The target is a probable 6-phosphogluconolactonase from asterids.

Target sequence: MHSINDTVTAEQAAEDYEFLIRQLVRTRVINVSEINDCPKFDLVLLGMGPDGHIASLFPNHSVLNEKDQWVTFITDSPKPPPERITFTFPVINSASNVAVVVTGSSKAEAAHLAIDDIGPDSPQLPARMVQPIKGKLVWFLDAAAASRLDGIKASE

Starting binder: ELDFDNPEQVSSKEGLAAWLFKLDGNYYGLIYSDEDEDIPYMKDIEAESDEEAVEKFKKYLEEQ

Here is the predicted structure of the unmutated complex.
């Protein structure tokens, strides 16, 4: 429900959160992926914007290419507020289960572009880049958000 | 049968989308409001069967 703790900088918030996760991994509260040493969460919950962003991973932003940090920050978010923290794709894609929740017709095209097999020339929306390595991905859509999906009659 | 990849959409009121699923033996209600598109809400549902979980989640939603 809340975006950012406004009592600290985005950089400090990202550092604090990553430090917490590293302690939970060290004490074996959280497992690690066998493939990339990222924390392996049991379930990651994401919303999606009409531009196809998830978490604070926005289209055409360099944050999409972060491979080393588990939690990072941006200061130039195209959607207010400009300062945000986010999980990175290595962490999201290391999860056992990922849920992407999308409602409303304003998001139907982005959902189509993120879900359907549109071929190799399709835009690379951040939501499309959610591809758990050894996990399940489930989209939770209302009828309006699902209205542009190819060949799918029942929404989830 | 409920599962993470076979959820049931539960009757939603205007502006409130909700789904029920089972993951690793536990039931979860997933609730999303258009008001805050960044953070879906998840509610643990204590139930012994899919049918009980559906009934409890519907009751919870009616009380919101």
């Amino acid at each position: 429900m809340h975006s950012i703790n406004d009592t600290v900088t985005a950089e400090q918030a990202a550092e604090d959160y990553e430090f917490l996760i590293r302690q939970l991994v060290r004490t074996r509260v959280i497992n690690v992926s066998e493939i990339n040493d990222c924390p392996k969460f049991d379930l990651v919950l994401l919303g999606m914007g009409p531009d196809g962003h998830i978490a604070s991973l926005f289209p055409n932003h360099s944050v999409l290419n972060e491979k080393d940090q588990w939690v990072t920050f941006i200061t130039d978010s195209p959607k207010p507020p400009p300062e945000r923290i986010t999980f990175t794709f290595p962490v999201i894609n290391s999860a056992s289960n990922v849920a992407v929740v999308v409602t409303g017709s304003s998001k139907a095209e982005a959902a189509h572009l993120a879900i359907d097999d549109i071929g190799p020339d399709s835009p690379q929306l951040p939501a499309r880049m959610v591809q758990p390595i050894k996990g399940k991905l489930v989209w939770f859509l209302d009828a309006a958000a699902a209205s542009r999906l190819d060949g799918i009659k029942a929404s989830e | 049968e409920l599962d993470f990849d076979n959820p049931e959409q539960v009757s939603s009121k205007e502006g409130l989308a909700a789904w029920l699923f089972k993951l690793d033996g536990n039931y979860y209600g997933l609730i999303y409001s258009d008001e805050d598109e960044d953070i879906p809400y998840m509610k643990d549902i204590e139930a012994e069967s899919d049918e009980e979980a559906v009934e409890k989640f519907k009751k919870y939603l009616e009380e919101q």

All structures and binding effects described here are computed, and none has been measured.

Q: What do W19H and D38R do to the starting binder, the first baseline?

A: Binder W19 lies on a strand against target V101, F140 and L141, while loop residue D38 only grazes target G47. Predicted affinity is much lower, and no reliable bound arrangement emerges. A small polar ring probably covers this hydrophobic patch poorly, though the charge reversal could also contribute.

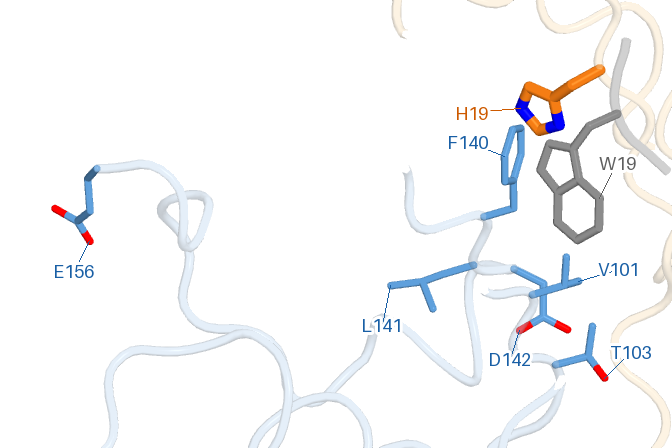
W19H near target V101, F140 and L141, with the old side chain gray, the new one orange and target residues blue. These views use one predicted model apiece and draw its polar contacts as dashes; some don't hold up in repeat predictions, and the text doesn't count them.

Q: How does a candidate with D36L and M42I fare?

A: Binder D36 brushes target M1, and M42 rests on target L43 and L45. Predicted affinity is essentially unchanged, so the baseline stays. L36 finds no lasting partner, I42 keeps only L45, and binder P7 loses target E156. These contacts appear to matter little.

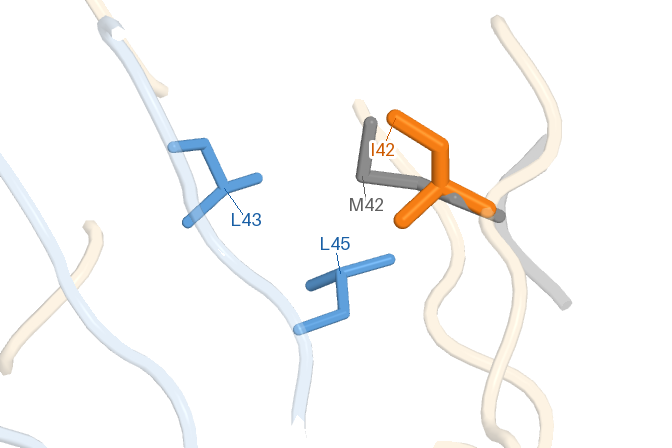
M42I beside target L43 and L45.

Q: What about F21Y?

A: The binder's F21 sits on a strand against target F140. The swap lowers predicted affinity and leaves the binder's placement uncertain. Tyrosine adds only a hydroxyl, which may be costly to bury against a nonpolar ring.

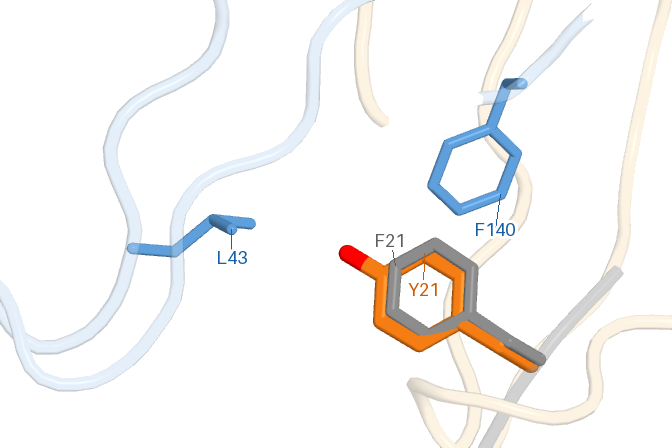
F21Y with target L43 and F140.

Q: What follows from E37Y?

A: Binder loop residue E37 forms a salt bridge with target K79. Predicted affinity holds about level, and the swap is not kept. Y37 makes no persistent contact, and binder P7 leaves target E156. The bridge seems dispensable, perhaps because water competes for both charges.

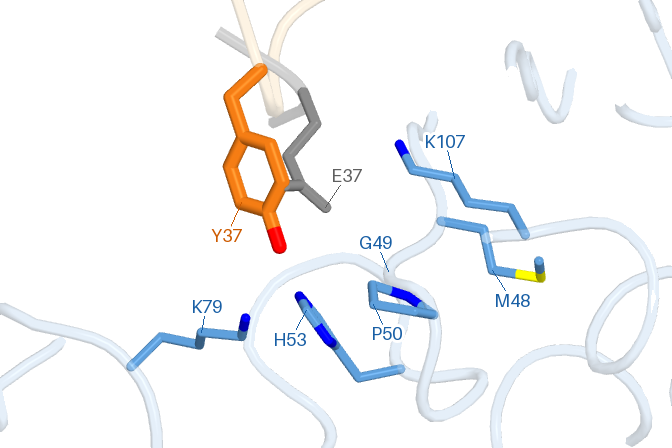
E37Y near target H53, K79 and K107.

Q: How do F4K and D34S affect the design?

A: From a binder loop, F4 nestles among target L43, N97, V98, A99, K136, V138 and F140. Binder D34 hydrogen-bonds to target T103. This candidate has far lower predicted affinity and no dependable docked structure. A charge in that largely hydrophobic pocket is the likely problem, but the swaps are not separated.

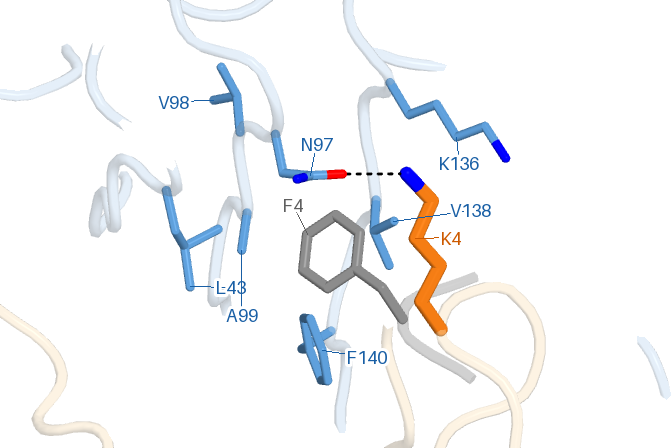
F4K among target L43, A99, V138 and F140.

Q: What happens with F4M, L23I and P40T?

A: Binder F4 fills that same pocket, L23 touches target L43 and N97, and P40 leans on target L46 and V101. Predicted affinity is lower, with no trustworthy pose. Methionine lacks a flat ring, isoleucine changes the packing shape, and threonine loosens a proline loop. Any of these could be responsible.

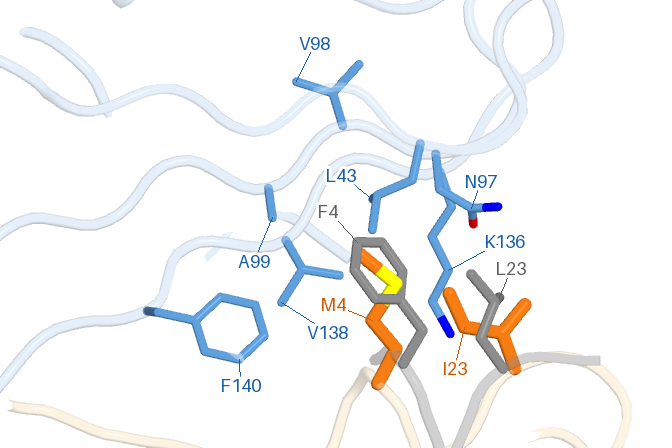
F4M and L23I near target L43, N97 and F140.

Q: And F21H with D36Q and E37K?

A: On the binder, F21 meets target F140, D36 skims target M1, and E37 pairs with target K79. The result is much lower predicted affinity, and the complex cannot be placed with confidence. Histidine may repeat tyrosine's polarity problem at position 21, and the new lysine may repel K79.

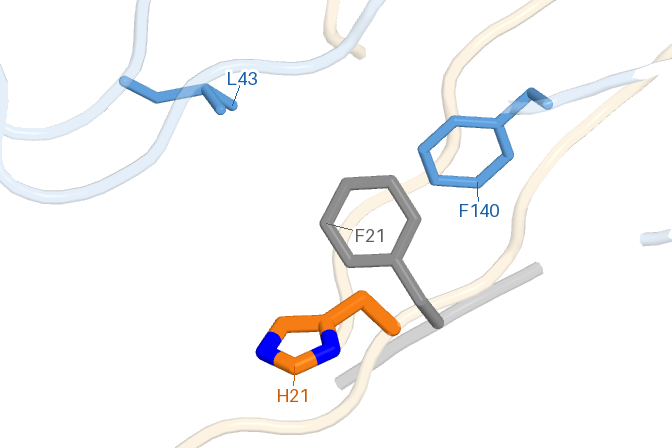
F21H by target L43 and F140, with the variant laid onto the earlier design's pose.

Q: What does W19Y do?

A: Binder W19 covers target V101, F140 and L141. With tyrosine, predicted affinity is lower. Y19 retains only F140, while binder Y32 gains target G47 and P7 loses target E156. The hydroxyl may keep the ring from settling across the hydrophobic patch.

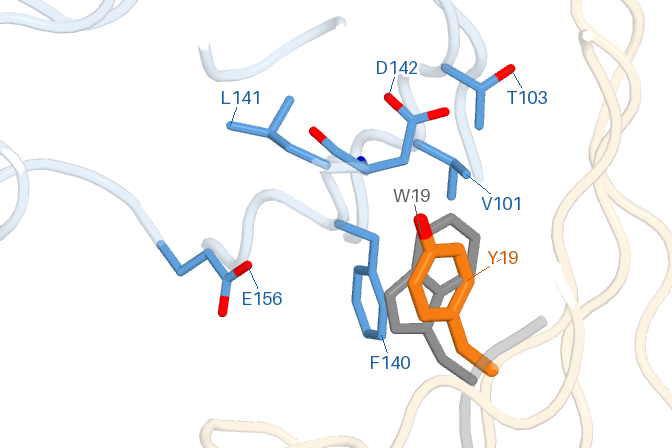
W19Y near target V101, F140 and L141.

Q: What comes of pairing F21Y with M42W?

A: Binder F21 contacts target F140, and M42 contacts target L43 and L45. Predicted affinity comes out far lower, without a well-defined binding mode. F21Y alone costs less, so the bulky tryptophan probably adds a penalty, perhaps by crowding the leucines.

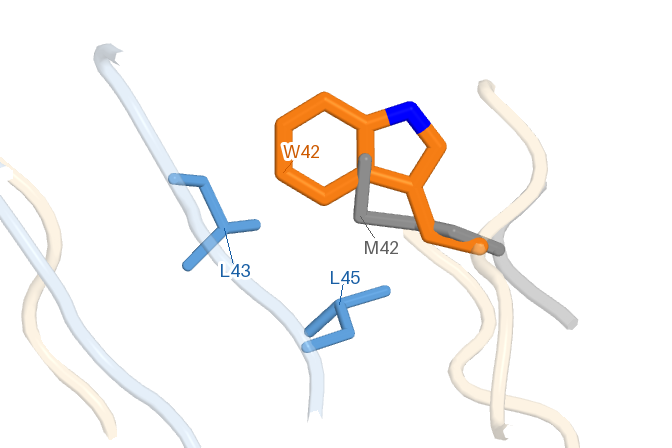
M42W beside target L43 and L45.

Q: How do W19F, L30V and M42L work together?

A: These binder strand residues face the target's hydrophobic surface: W19 on V101, F140 and L141, L30 on L45, V101 and F140, and M42 on L43 and L45. Predicted affinity is higher, and all three swaps enter the baseline. F19 and L42 keep their predecessors' partners, while V30 gives up F140. Binder Q9, A17 and F21 gain target D142, T103 and L43, respectively. Compact nonpolar side chains may let the strands sit closer, though no single swap can be credited.

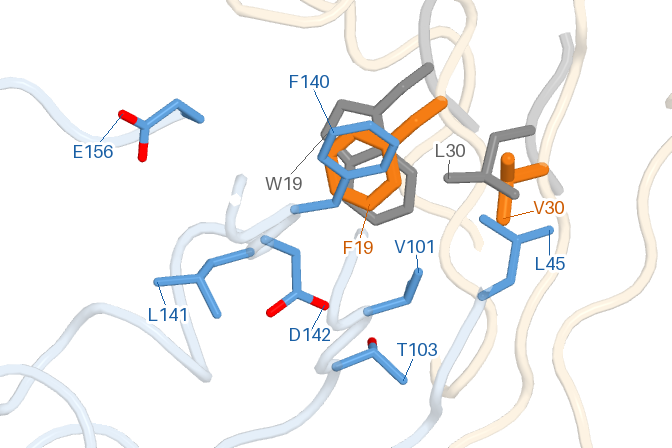
W19F and L30V with target L45, V101, F140 and L141.

Q: What is the effect of Q9L and S12N?

A: On the binder's first strand, Q9 rests against target D142, and S12 has no regular partner. The pair gives higher predicted affinity and is carried forward. L9 still touches D142, N12 hydrogen-bonds to it, and binder F19 gains target T103. Binder D5 loses its salt bridge to target K136, and V30 loses target V101. Asparagine's amide is a plausible donor for the aspartate.

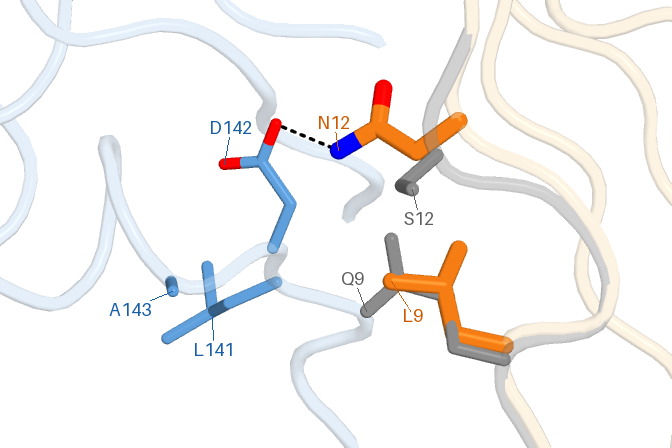
Q9L and S12N near target L141, D142 and A143.

Q: What if N12S restores the serine?

A: Binder N12 hydrogen-bonds to target D142. Reverting it makes predicted affinity lower, so asparagine stays. S12 also bonds to D142, but binder A17 and F19 lose target T103, and Y32 loses a hydrogen bond to target K107. Asparagine's longer reach may allow that bond while keeping nearby residues seated.

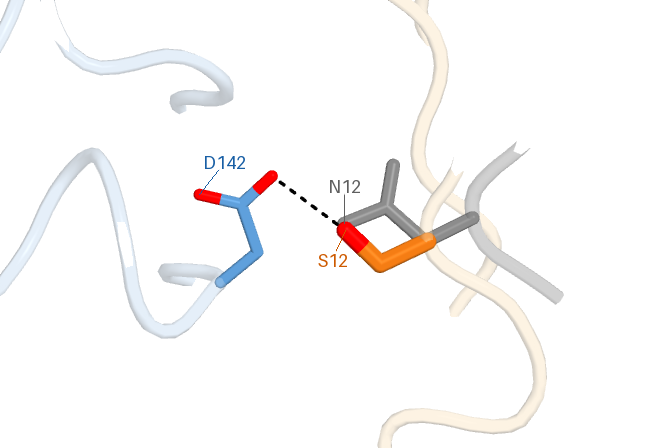
N12S beside target D142.

Q: Where do L9F, F19Y and E37D lead?

A: Binder L9 touches target D142, and F19 spans target V101, T103, F140 and L141. In this baseline, binder E37 lies against target G49 and K107 and pairs with K79. Predicted affinity is much lower. F9 has no stable contact, and binder N12 loses its bond to D142. Y19 packs only against F140 and hydrogen-bonds to the backbone of L141 and D142. D37 bonds to target H53 and forms salt bridges with K79 and R84, and the D5 bridge returns. The added polar contacts apparently cannot offset the losses, consistent with W19Y.

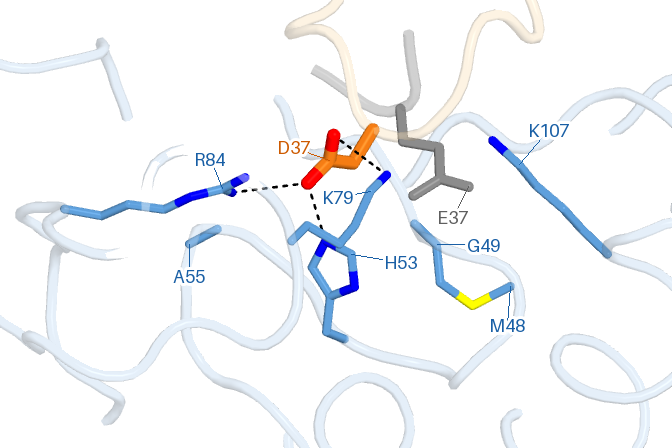
E37D among target H53, K79 and R84.

Q: How does the binder respond to F4Y and A17T?

A: Binder F4 occupies the pocket around target L43, A99 and V138, and A17 touches target T103. Far lower predicted affinity follows. Y4 keeps most pocket contacts and hydrogen-bonds to the backbone of target V98 and A99, while T17 stays on T103. Binder D5 regains target K136 and Y32 gains target V102, but L9 and N12 lose D142, and F19 loses T103. Either larger side chain might shift the binder off that edge.

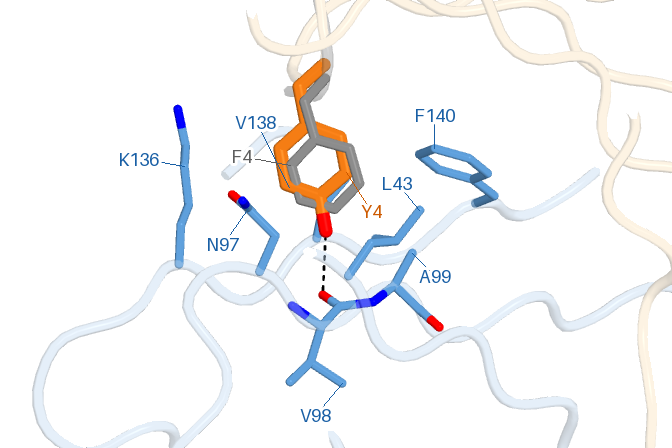
F4Y among target L43, V98, A99 and F140.

Q: What about F19V, P40A and S49N?

A: Binder F19 covers target V101, T103, F140 and L141, P40 lies along target L45, L46, G47 and V101, and S49 has no consistent contact. Predicted affinity is sharply lower. V19 reaches only F140, and neither A40 nor N49 holds onto the target. Smaller side chains at 19 and 40 probably leave gaps that new contacts, including a salt bridge from binder D34 to target K107, cannot offset.

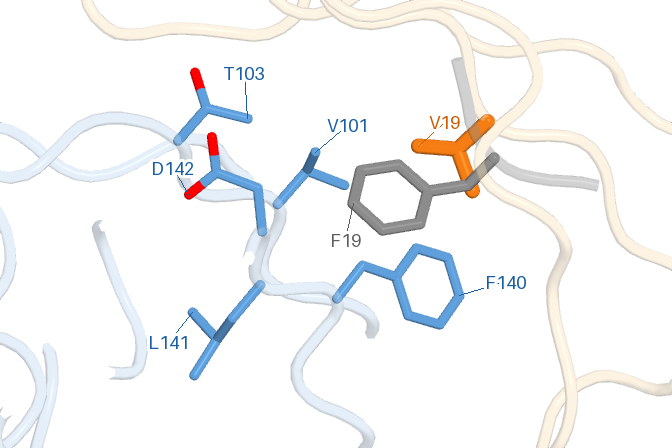
F19V near target V101, F140 and L141.

Q: What does E1S change?

A: E1, at the binder's N-terminus, has no sustained contact with the target. Predicted affinity is higher, and the swap joins the baseline. S1 has no steady partner either, and binder L23 loses target L43, so the contacts do not explain the gain.

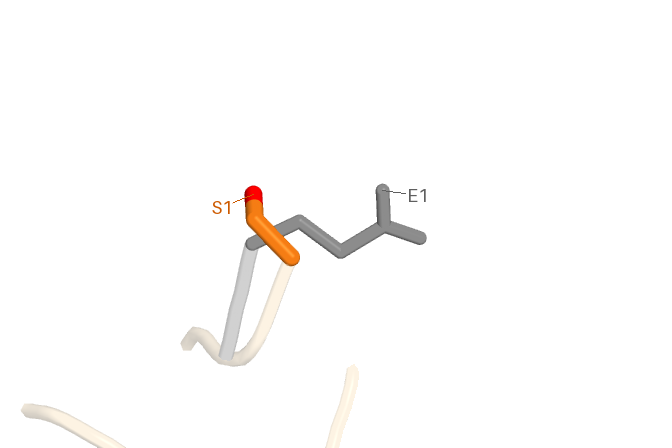
E1S, with no target residue close enough to be drawn.

The best design combines E1S, Q9L, S12N, W19F, L30V and M42L. Its predicted affinity is much higher than the starting binder's, and its interface is modelled with confidence.

Final binder: SLDFDNPELVSNKEGLAAFLFKLDGNYYGVIYSDEDEDIPYLKDIEAESDEEAVEKFKKYLEEQ

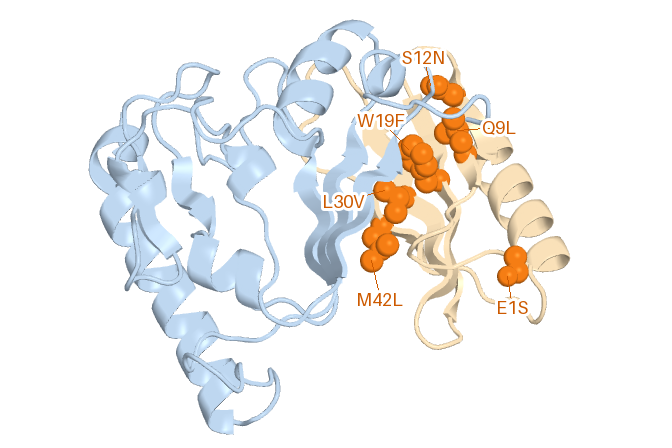
The final complex, with the target pale blue, the binder pale orange and side chains that differ from the start as orange spheres.

The predictions favor nonpolar cover for the target's strands. Binder F4 fills the pocket around target L43, A99 and V138, F19 spans V101, T103, F140 and L141, and F21 meets F140. Modest hydrophobic side chains at binder positions 30 and 42, with proline at 40, cover target L45 and its neighbors, while Y32 lies over G47, V101 and T103.

At the rim, they favor asparagine over serine at binder position 12, facing target D142. In the final model, binder D5 pairs with target K136, and D38 engages target G47, H53 and K79, though neither is tested alone.

They disfavor tyrosine at binder positions 19 and 21. From combined swaps, they also caution against replacing F4, putting histidine at 19 or 21, shrinking 19 to valine or 40 to alanine, and placing tryptophan at 42. Extra hydrogen bonds and salt bridges do not appear to make up for lost packing.